Researcher: How does a minibinder grip a site where leucines and alanines lie among polar side chains and exposed backbone? Water must leave the nonpolar surface without stranding hydrogen-bonding groups. The target is the PTS IIA-like nitrogen regulatory protein PtsN, from Chromatiales.

Target: MEISDIIETKRIACNADVTSKKRVLELMSELMGHDQNDAPTSAIFDSLFERERLGSTGLGNGIAIPHGRIKQSKRPIGAFALIHDGVDFDAPDNQPVDLVFGLVVPEESTAEHLQILAQLATRLNNPVVCEQLRRCHSSSELLAVLTEAPPAQVAS

Starting binder: QNKDEDYTEVLFEEDDDYYYLVFYAYSKKTGKEEEASARYDKKKTSLANVLYIKRVLQRLIIQ

Folding the sequences together gives this model.
Amino acid sequence: MEISDIIETKRIACNADVTSKKRVLELMSELMGHDQNDAPTSAIFDSLFERERLGSTGLGNGIAIPHGRIKQSKRPIGAFALIHDGVDFDAPDNQPVDLVFGLVVPEESTAEHLQILAQLATRLNNPVVCEQLRRCHSSSELLAVLTEAPPAQVAS
Amino acid sequence: QNKDEDYTEVLFEEDDDYYYLVFYAYSKKTGKEEEASARYDKKKTSLANVLYIKRVLQRLIIQ
């Protein structure tokens, strides 16, 4: 399963004006609940919130991947936001978060959950990809960067 | 949380051309085992980057 299979422009917010972690999770749940036949917004929010309570889903470098499991969907659902001003997300490097990829998966999905998280972490670990995302001005541009082949990473 | 119901591992493997992160999950509730992997081309991704992603995943799947 590819990132392009779980996200579309309708679930992407460019230049979001949210100011707290809770508001970020609310935004993600609203974006993911856009296709109302898959899962209700309230169930998505509850799942993201309960997972976040166990420990921050911030990765560092301005990135977070809030995620959870839901009973009401048979498929994974992704959403993305570029936040205008960074939000305190309790990230391990204490940097504010401006790049947020939300993910919910079916409750019985264990390996798919990890595989998708691995793909997201891999892509967002590329600093060139993150700079490209931060320069976007539309949901269509953000989608293109999220789903195009990433540039080669410099060996560390 | 659900530590008594589930068992999850992220393992590192490699061959001549690729690094792998292998995901192994077991549910004690159902007795079901699941396996998945992510494959990284050694020409495109360094060992250090793969090991960093492994650590990130281990933190993201906290119980």

Modeller: All structures and outcomes here are model predictions, and experiments might disagree. The binder meets the site with its strands and a helix. Each variant is compared with the template, the best design so far.

Researcher: What does Glu35→Ala + Ile53→Phe + Ile61→Leu do to the binder?

Modeller: Predicted binding is reduced. Helix position 53 trades the target's Thr122 for Ala121, loop position 61 adds target Leu117 to Leu114, and strand position 35 loses a marginal contact. The pose shifts, and binder Glu34 and Tyr40 lose hydrogen bonds. The bulky phenylalanine may be responsible, but it is not isolated.

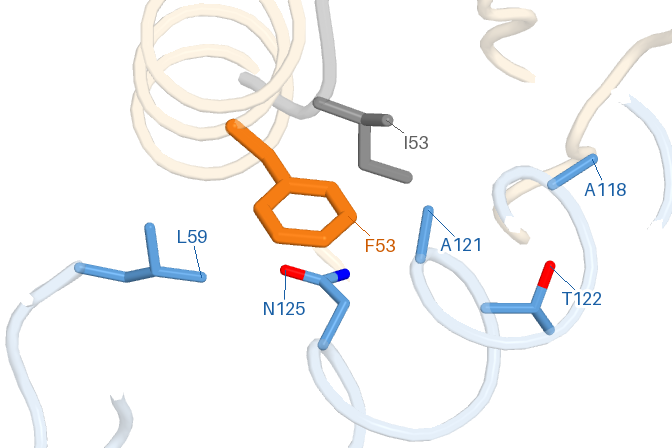
Ile53→Phe near target Ala121 and Thr122, with the old side chain gray, the new one orange and target residues blue. These views use one predicted model apiece and draw its polar contacts as dashes; only those that persist from model to model count as bonds in the text.

Researcher: And Tyr40→Lys alone?

Modeller: It is a poorer predicted binder. The strand tyrosine both hydrogen-bonds to the target's Thr122 and rests against it. Lysine keeps only the bond, suggesting that the ring's surface matters.

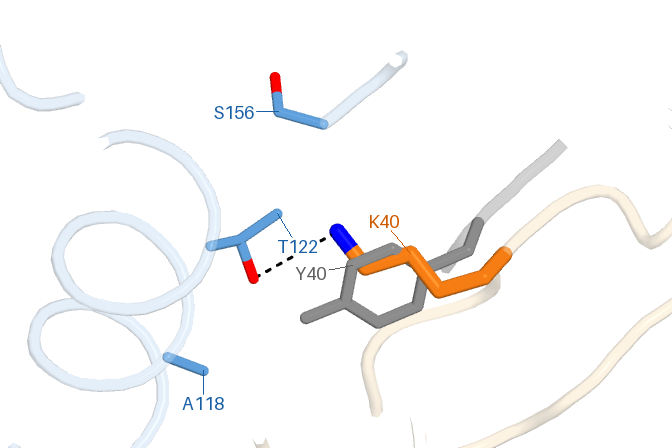
Tyr40→Lys with target Ala118 and Thr122.

Researcher: What about Phe23→Glu + Arg59→Met?

Modeller: Predicted binding is reduced, and the model cannot place this variant reliably. Strand residue Phe23 covers target Leu114 and Ala118, an unlikely home for a charge. Helix residue Arg59 bonds to the target backbone at Ser56 and Gly58, which methionine's side chain cannot do. Either edit could hurt.

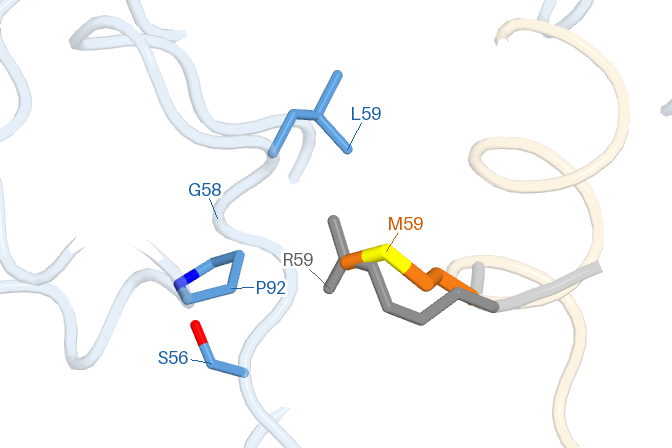
Arg59→Met with target Ser56, Gly58 and Pro92.

Researcher: How does Ala38→Gln fare?

Modeller: Predicted binding is improved, and this becomes the template. The strand alanine only grazes target Ala118, whereas glutamine lies against it, probably filling spare room with its longer side chain.

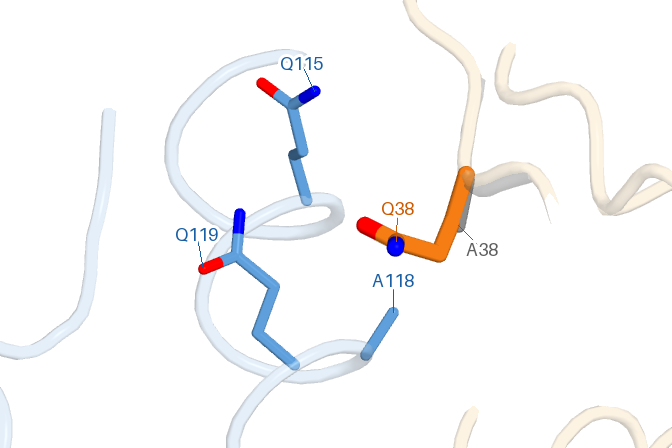
Ala38→Gln with target Gln115, Ala118 and Gln119.

Researcher: What happens with Phe23→Val?

Modeller: That gives a poorer predicted binder. The ring spans target Leu114, Gln115 and Ala118, but valine reaches only Leu114, and contacts with target Glu108 and Leu54 vanish elsewhere. Being nonpolar seems insufficient without the size.

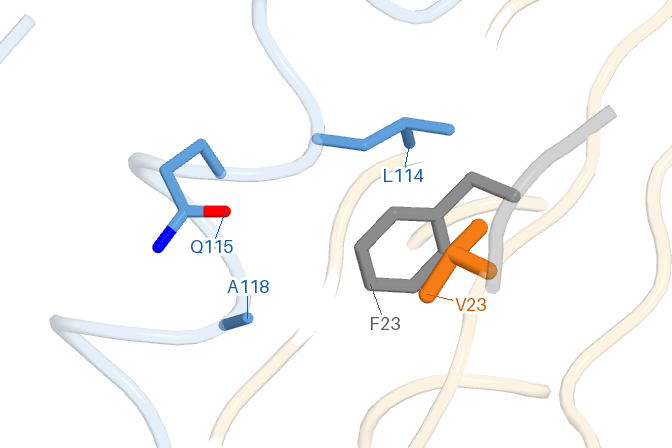
Phe23→Val with target Leu114, Gln115 and Ala118.

Researcher: And Glu34→Gln + Asn49→Lys + Leu57→Val?

Modeller: Predicted binding is improved, so all three enter the template. On the strand, glutamate bonds to target Thr110 and the Ala111 backbone; glutamine bonds to the backbone of Glu108, Thr110 and Ala111, plausibly because an amide both donates and accepts. On the helix, Lys49 firms up a faint contact with target Asn125, and position 57 moves from target Leu117 to Leu114 while keeping Ala118. Binder Gln38 loses Ala118 as Ile53 gains it. This variant cannot apportion the credit.

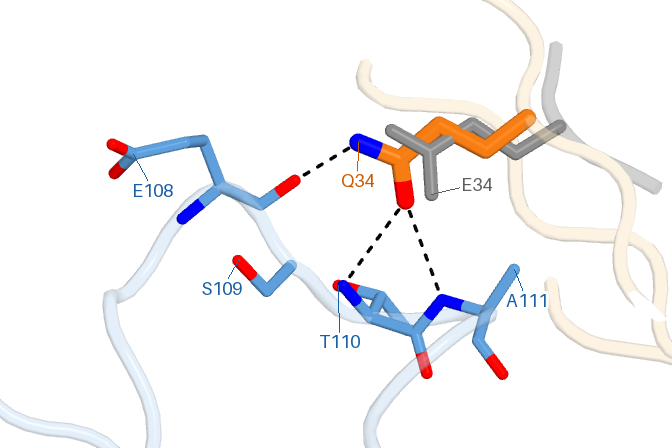
Glu34→Gln with target Glu108, Thr110 and Ala111.

Researcher: What comes of Tyr40→Phe + Ile53→Gln + Val56→Ile?

Modeller: Predicted binding is greatly reduced, with no dependable placement. Phenylalanine lacks the hydroxyl for bonding to target Thr122, glutamine brings polarity where Ile53 covers target Ala118, Ala121 and Thr122, and helix position 56 grows beside target Leu59. Any of these could contribute.

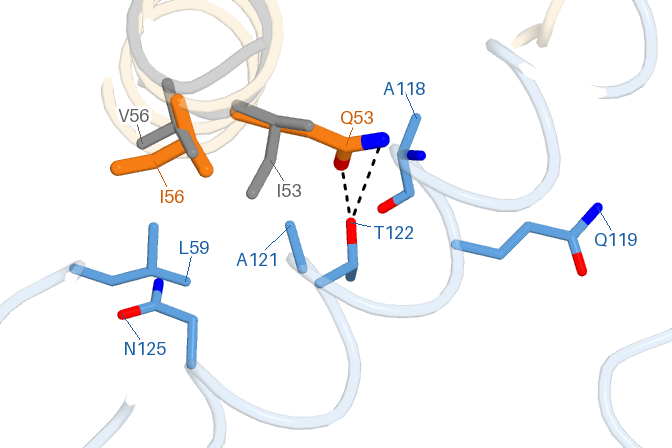
Ile53→Gln + Val56→Ile with target Leu59, Ala118, Ala121 and Thr122.

Researcher: Does Gly31→Lys matter?

Modeller: Yes, predicted binding is reduced. Neither residue at this strand position touches the target consistently, so contacts don't explain it. The binder's fold may prefer glycine's backbone freedom.

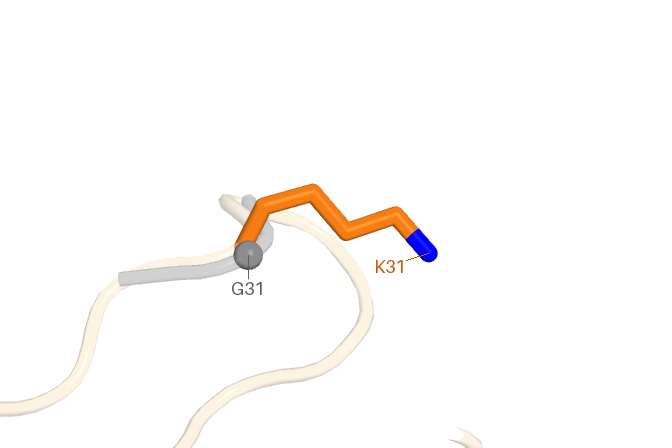
Gly31→Lys, with the old binder laid onto the new pose and no target residue near enough to draw.

Researcher: What about Tyr52→Lys + Val56→Ile?

Modeller: The pair makes a poorer predicted binder. Lys52, on the helix, keeps tyrosine's contact with target Asn125 and adds a hydrogen bond, while Ile56 adds target Ala121 to Leu59. However, binder Ile53 loses target Ala118 and Ala121, so the new contacts may come at a neighbour's expense.

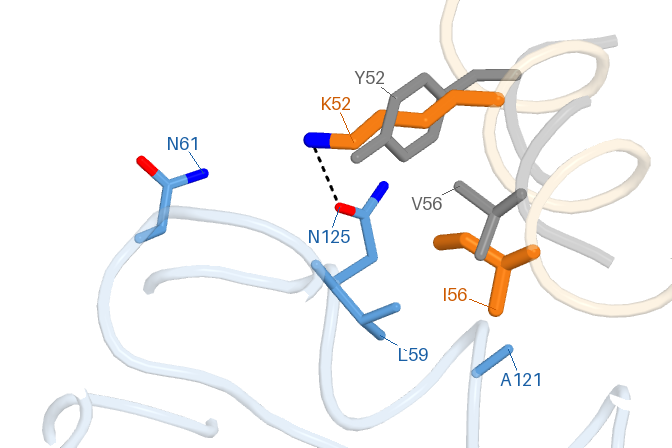
Tyr52→Lys + Val56→Ile with target Leu59, Ala121 and Asn125.

Researcher: And Ala25→Leu + Ser37→Asp + Tyr40→Pro?

Modeller: This is a much poorer predicted binder, and its position is uncertain. All three lie on strands. Leucine may crowd target Thr110 and Ala111, which alanine touches. Aspartate adds charge where the binder backbone bonds to target Gln115. Proline removes the ring and hydroxyl from target Thr122 and may distort the strand. Their effects cannot be separated.

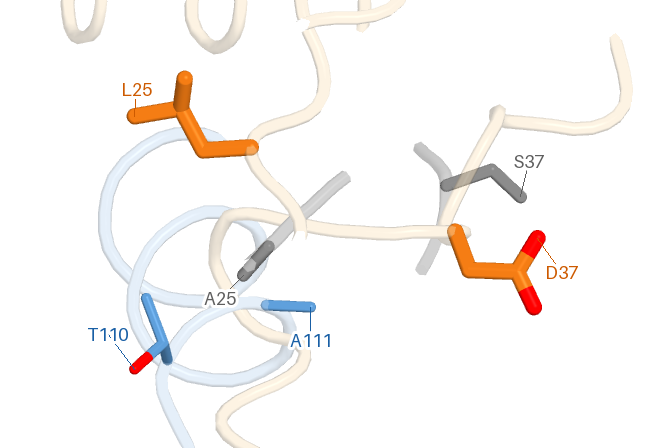
Ala25→Leu + Ser37→Asp with target Thr110 and Ala111, the variant laid onto the earlier design's pose.

Researcher: How about Phe23→Ser + Ile53→Ala + Gln63→Asn?

Modeller: Predicted binding is sharply reduced. Ser23 touches target Ala111 and Leu114 but gives up Gln115 and Ala118, and Ala53 only brushes the three residues isoleucine covers. Terminal Asn63 settles against target Leu54, and other contacts appear, but they probably cannot compensate for shrinking two nonpolar side chains.

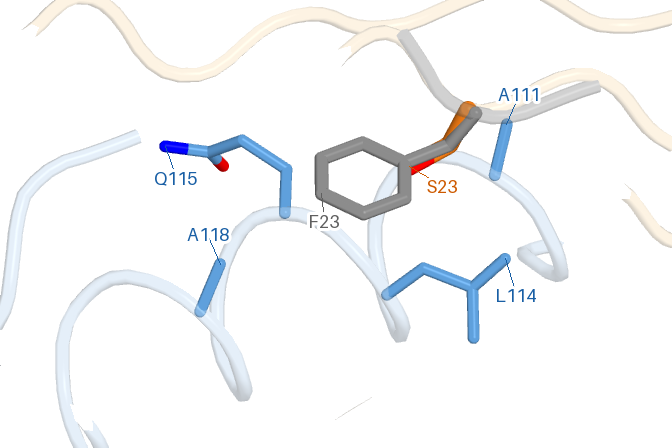
Phe23→Ser with target Ala111, Leu114, Gln115 and Ala118.

Researcher: What does Tyr52→Lys + Ile62→Pro give?

Modeller: Predicted binding is essentially unchanged, so the template stays. Lys52 again bonds to target Asn125, while binder Ile53 loses target Ala118. In the closing loop, proline skims target Arg51 and Leu54, where isoleucine has no lasting contact. The edits may be neutral or may cancel.

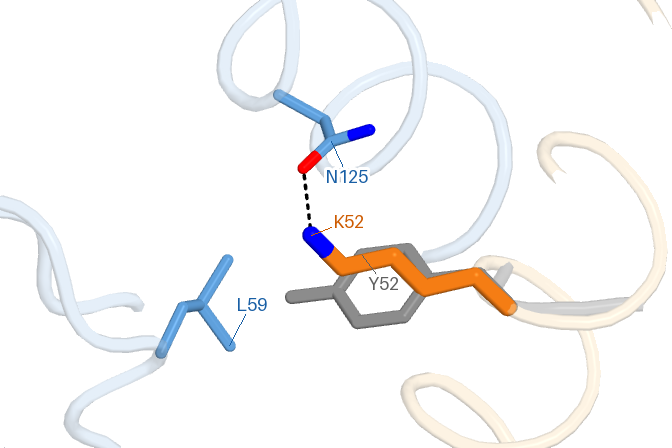
Tyr52→Lys with target Leu59 and Asn125.

Researcher: And the reversal Val57→Leu?

Modeller: Predicted binding is reduced. Leucine swaps target Leu114 for Leu117, while binder Ala25 loses target Ala111 and binder Ile53 loses target Ala118. This isolates valine's benefit, which may come from letting its neighbours sit closer.

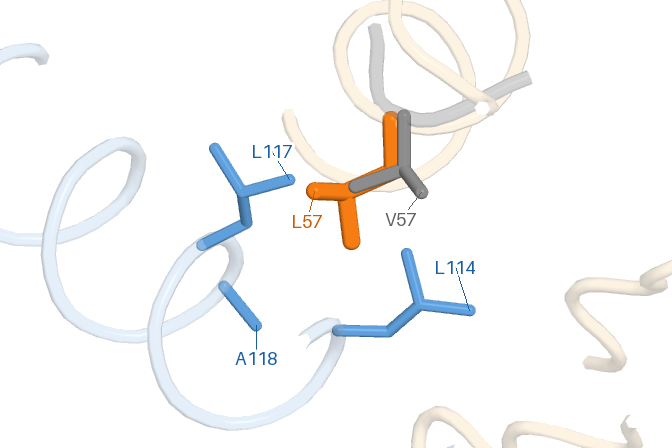
Val57→Leu with target Leu114, Leu117 and Ala118.

Researcher: What about Ile53→Leu?

Modeller: It is a poorer predicted binder. Leucine keeps target Ala121 and Thr122 but exchanges Ala118 for Asn125. The two side chains are isomers, so shape is the likely cause.

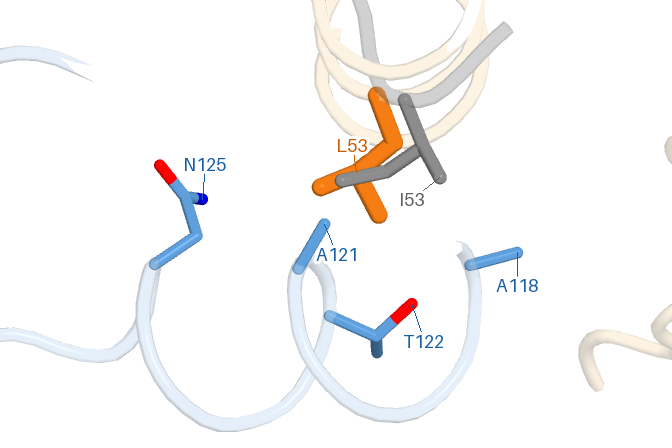
Ile53→Leu with target Ala118, Ala121, Thr122 and Asn125.

Researcher: How does Thr8→Ile + Ile62→Pro fare?

Modeller: Predicted binding is improved, and both edits join the template. On the first strand, threonine touches target Leu114; isoleucine covers Thr110 too, with carbon in place of a hydroxyl. Pro62 now rests against target Arg51. Binder Gln38 gains target Gln119 and binder Ile61 gains target Leu117, though binder Ala25 loses target Ala111. Broader nonpolar coverage may explain the gain, but neither edit is isolated.

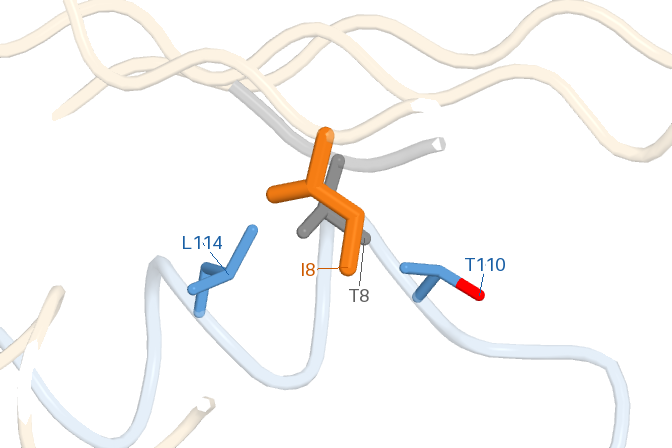
Thr8→Ile with target Thr110 and Leu114.

Researcher: And Ile61→Ala?

Modeller: Predicted binding is about the same, and the template is kept. Isoleucine contacts target Leu114 and Leu117, whereas alanine hardly reaches the target, and binder Val56 also loses target Leu59. The contacts don't explain why this costs so little.

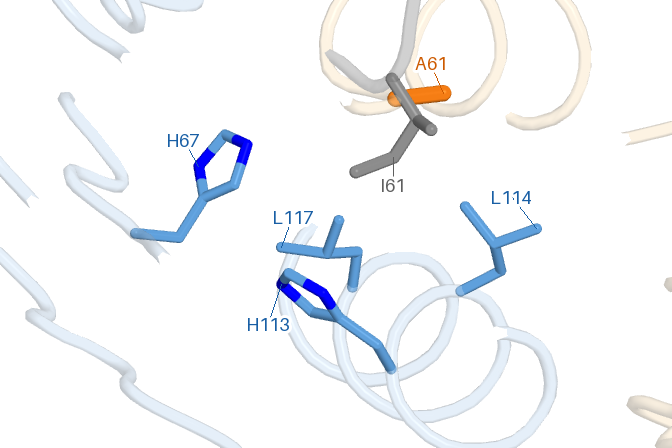
Ile61→Ala with target Leu114 and Leu117.

Researcher: Which design is best overall?

Modeller: The one carrying Thr8→Ile + Glu34→Gln + Ala38→Gln + Asn49→Lys + Leu57→Val + Ile62→Pro. It is a far better predicted binder than the start, with a confidently modelled interface.

Its sequence: QNKDEDYIEVLFEEDDDYYYLVFYAYSKKTGKEQEASQRYDKKKTSLAKVLYIKRVVQRLIPQ

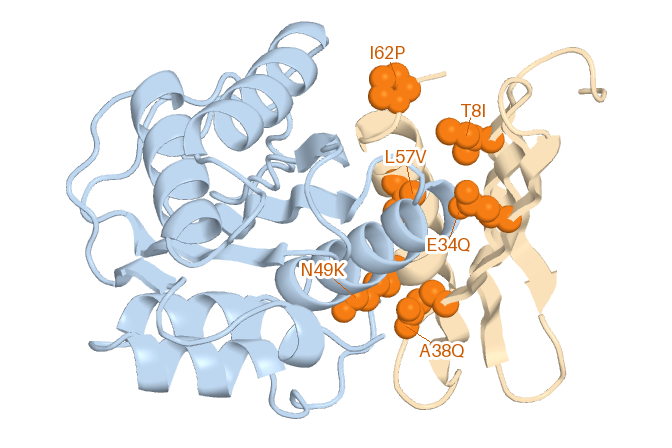
The whole final complex, with the target pale blue, the binder pale orange and side chains differing from the start as orange spheres.

Researcher: So what does this target want from a binder?

Modeller: The predictions favor close-fitting nonpolar cover along the target helix from Leu114 to Thr122. On the binder, that means a broad ring at 23, isoleucine at 53, compact valine at 57 and a tyrosine at 40 that both covers and bonds to target Thr122. Glutamine is favored over alanine at 38. Binder Ile8, Gln34, Lys49 and Pro62 belong to favored combinations, without individual proof.

Binder Arg59 and Leu60 hold the target's Arg51, Ser56, Gly58 and His67 through hydrogen bonds involving backbone, though their importance is not tested separately. Position 61 tolerates alanine. The predictions argue against shrinking 23, reshaping 53, lengthening 57 or putting lysine at 31 or 40, and they warn against new contacts that displace existing ones.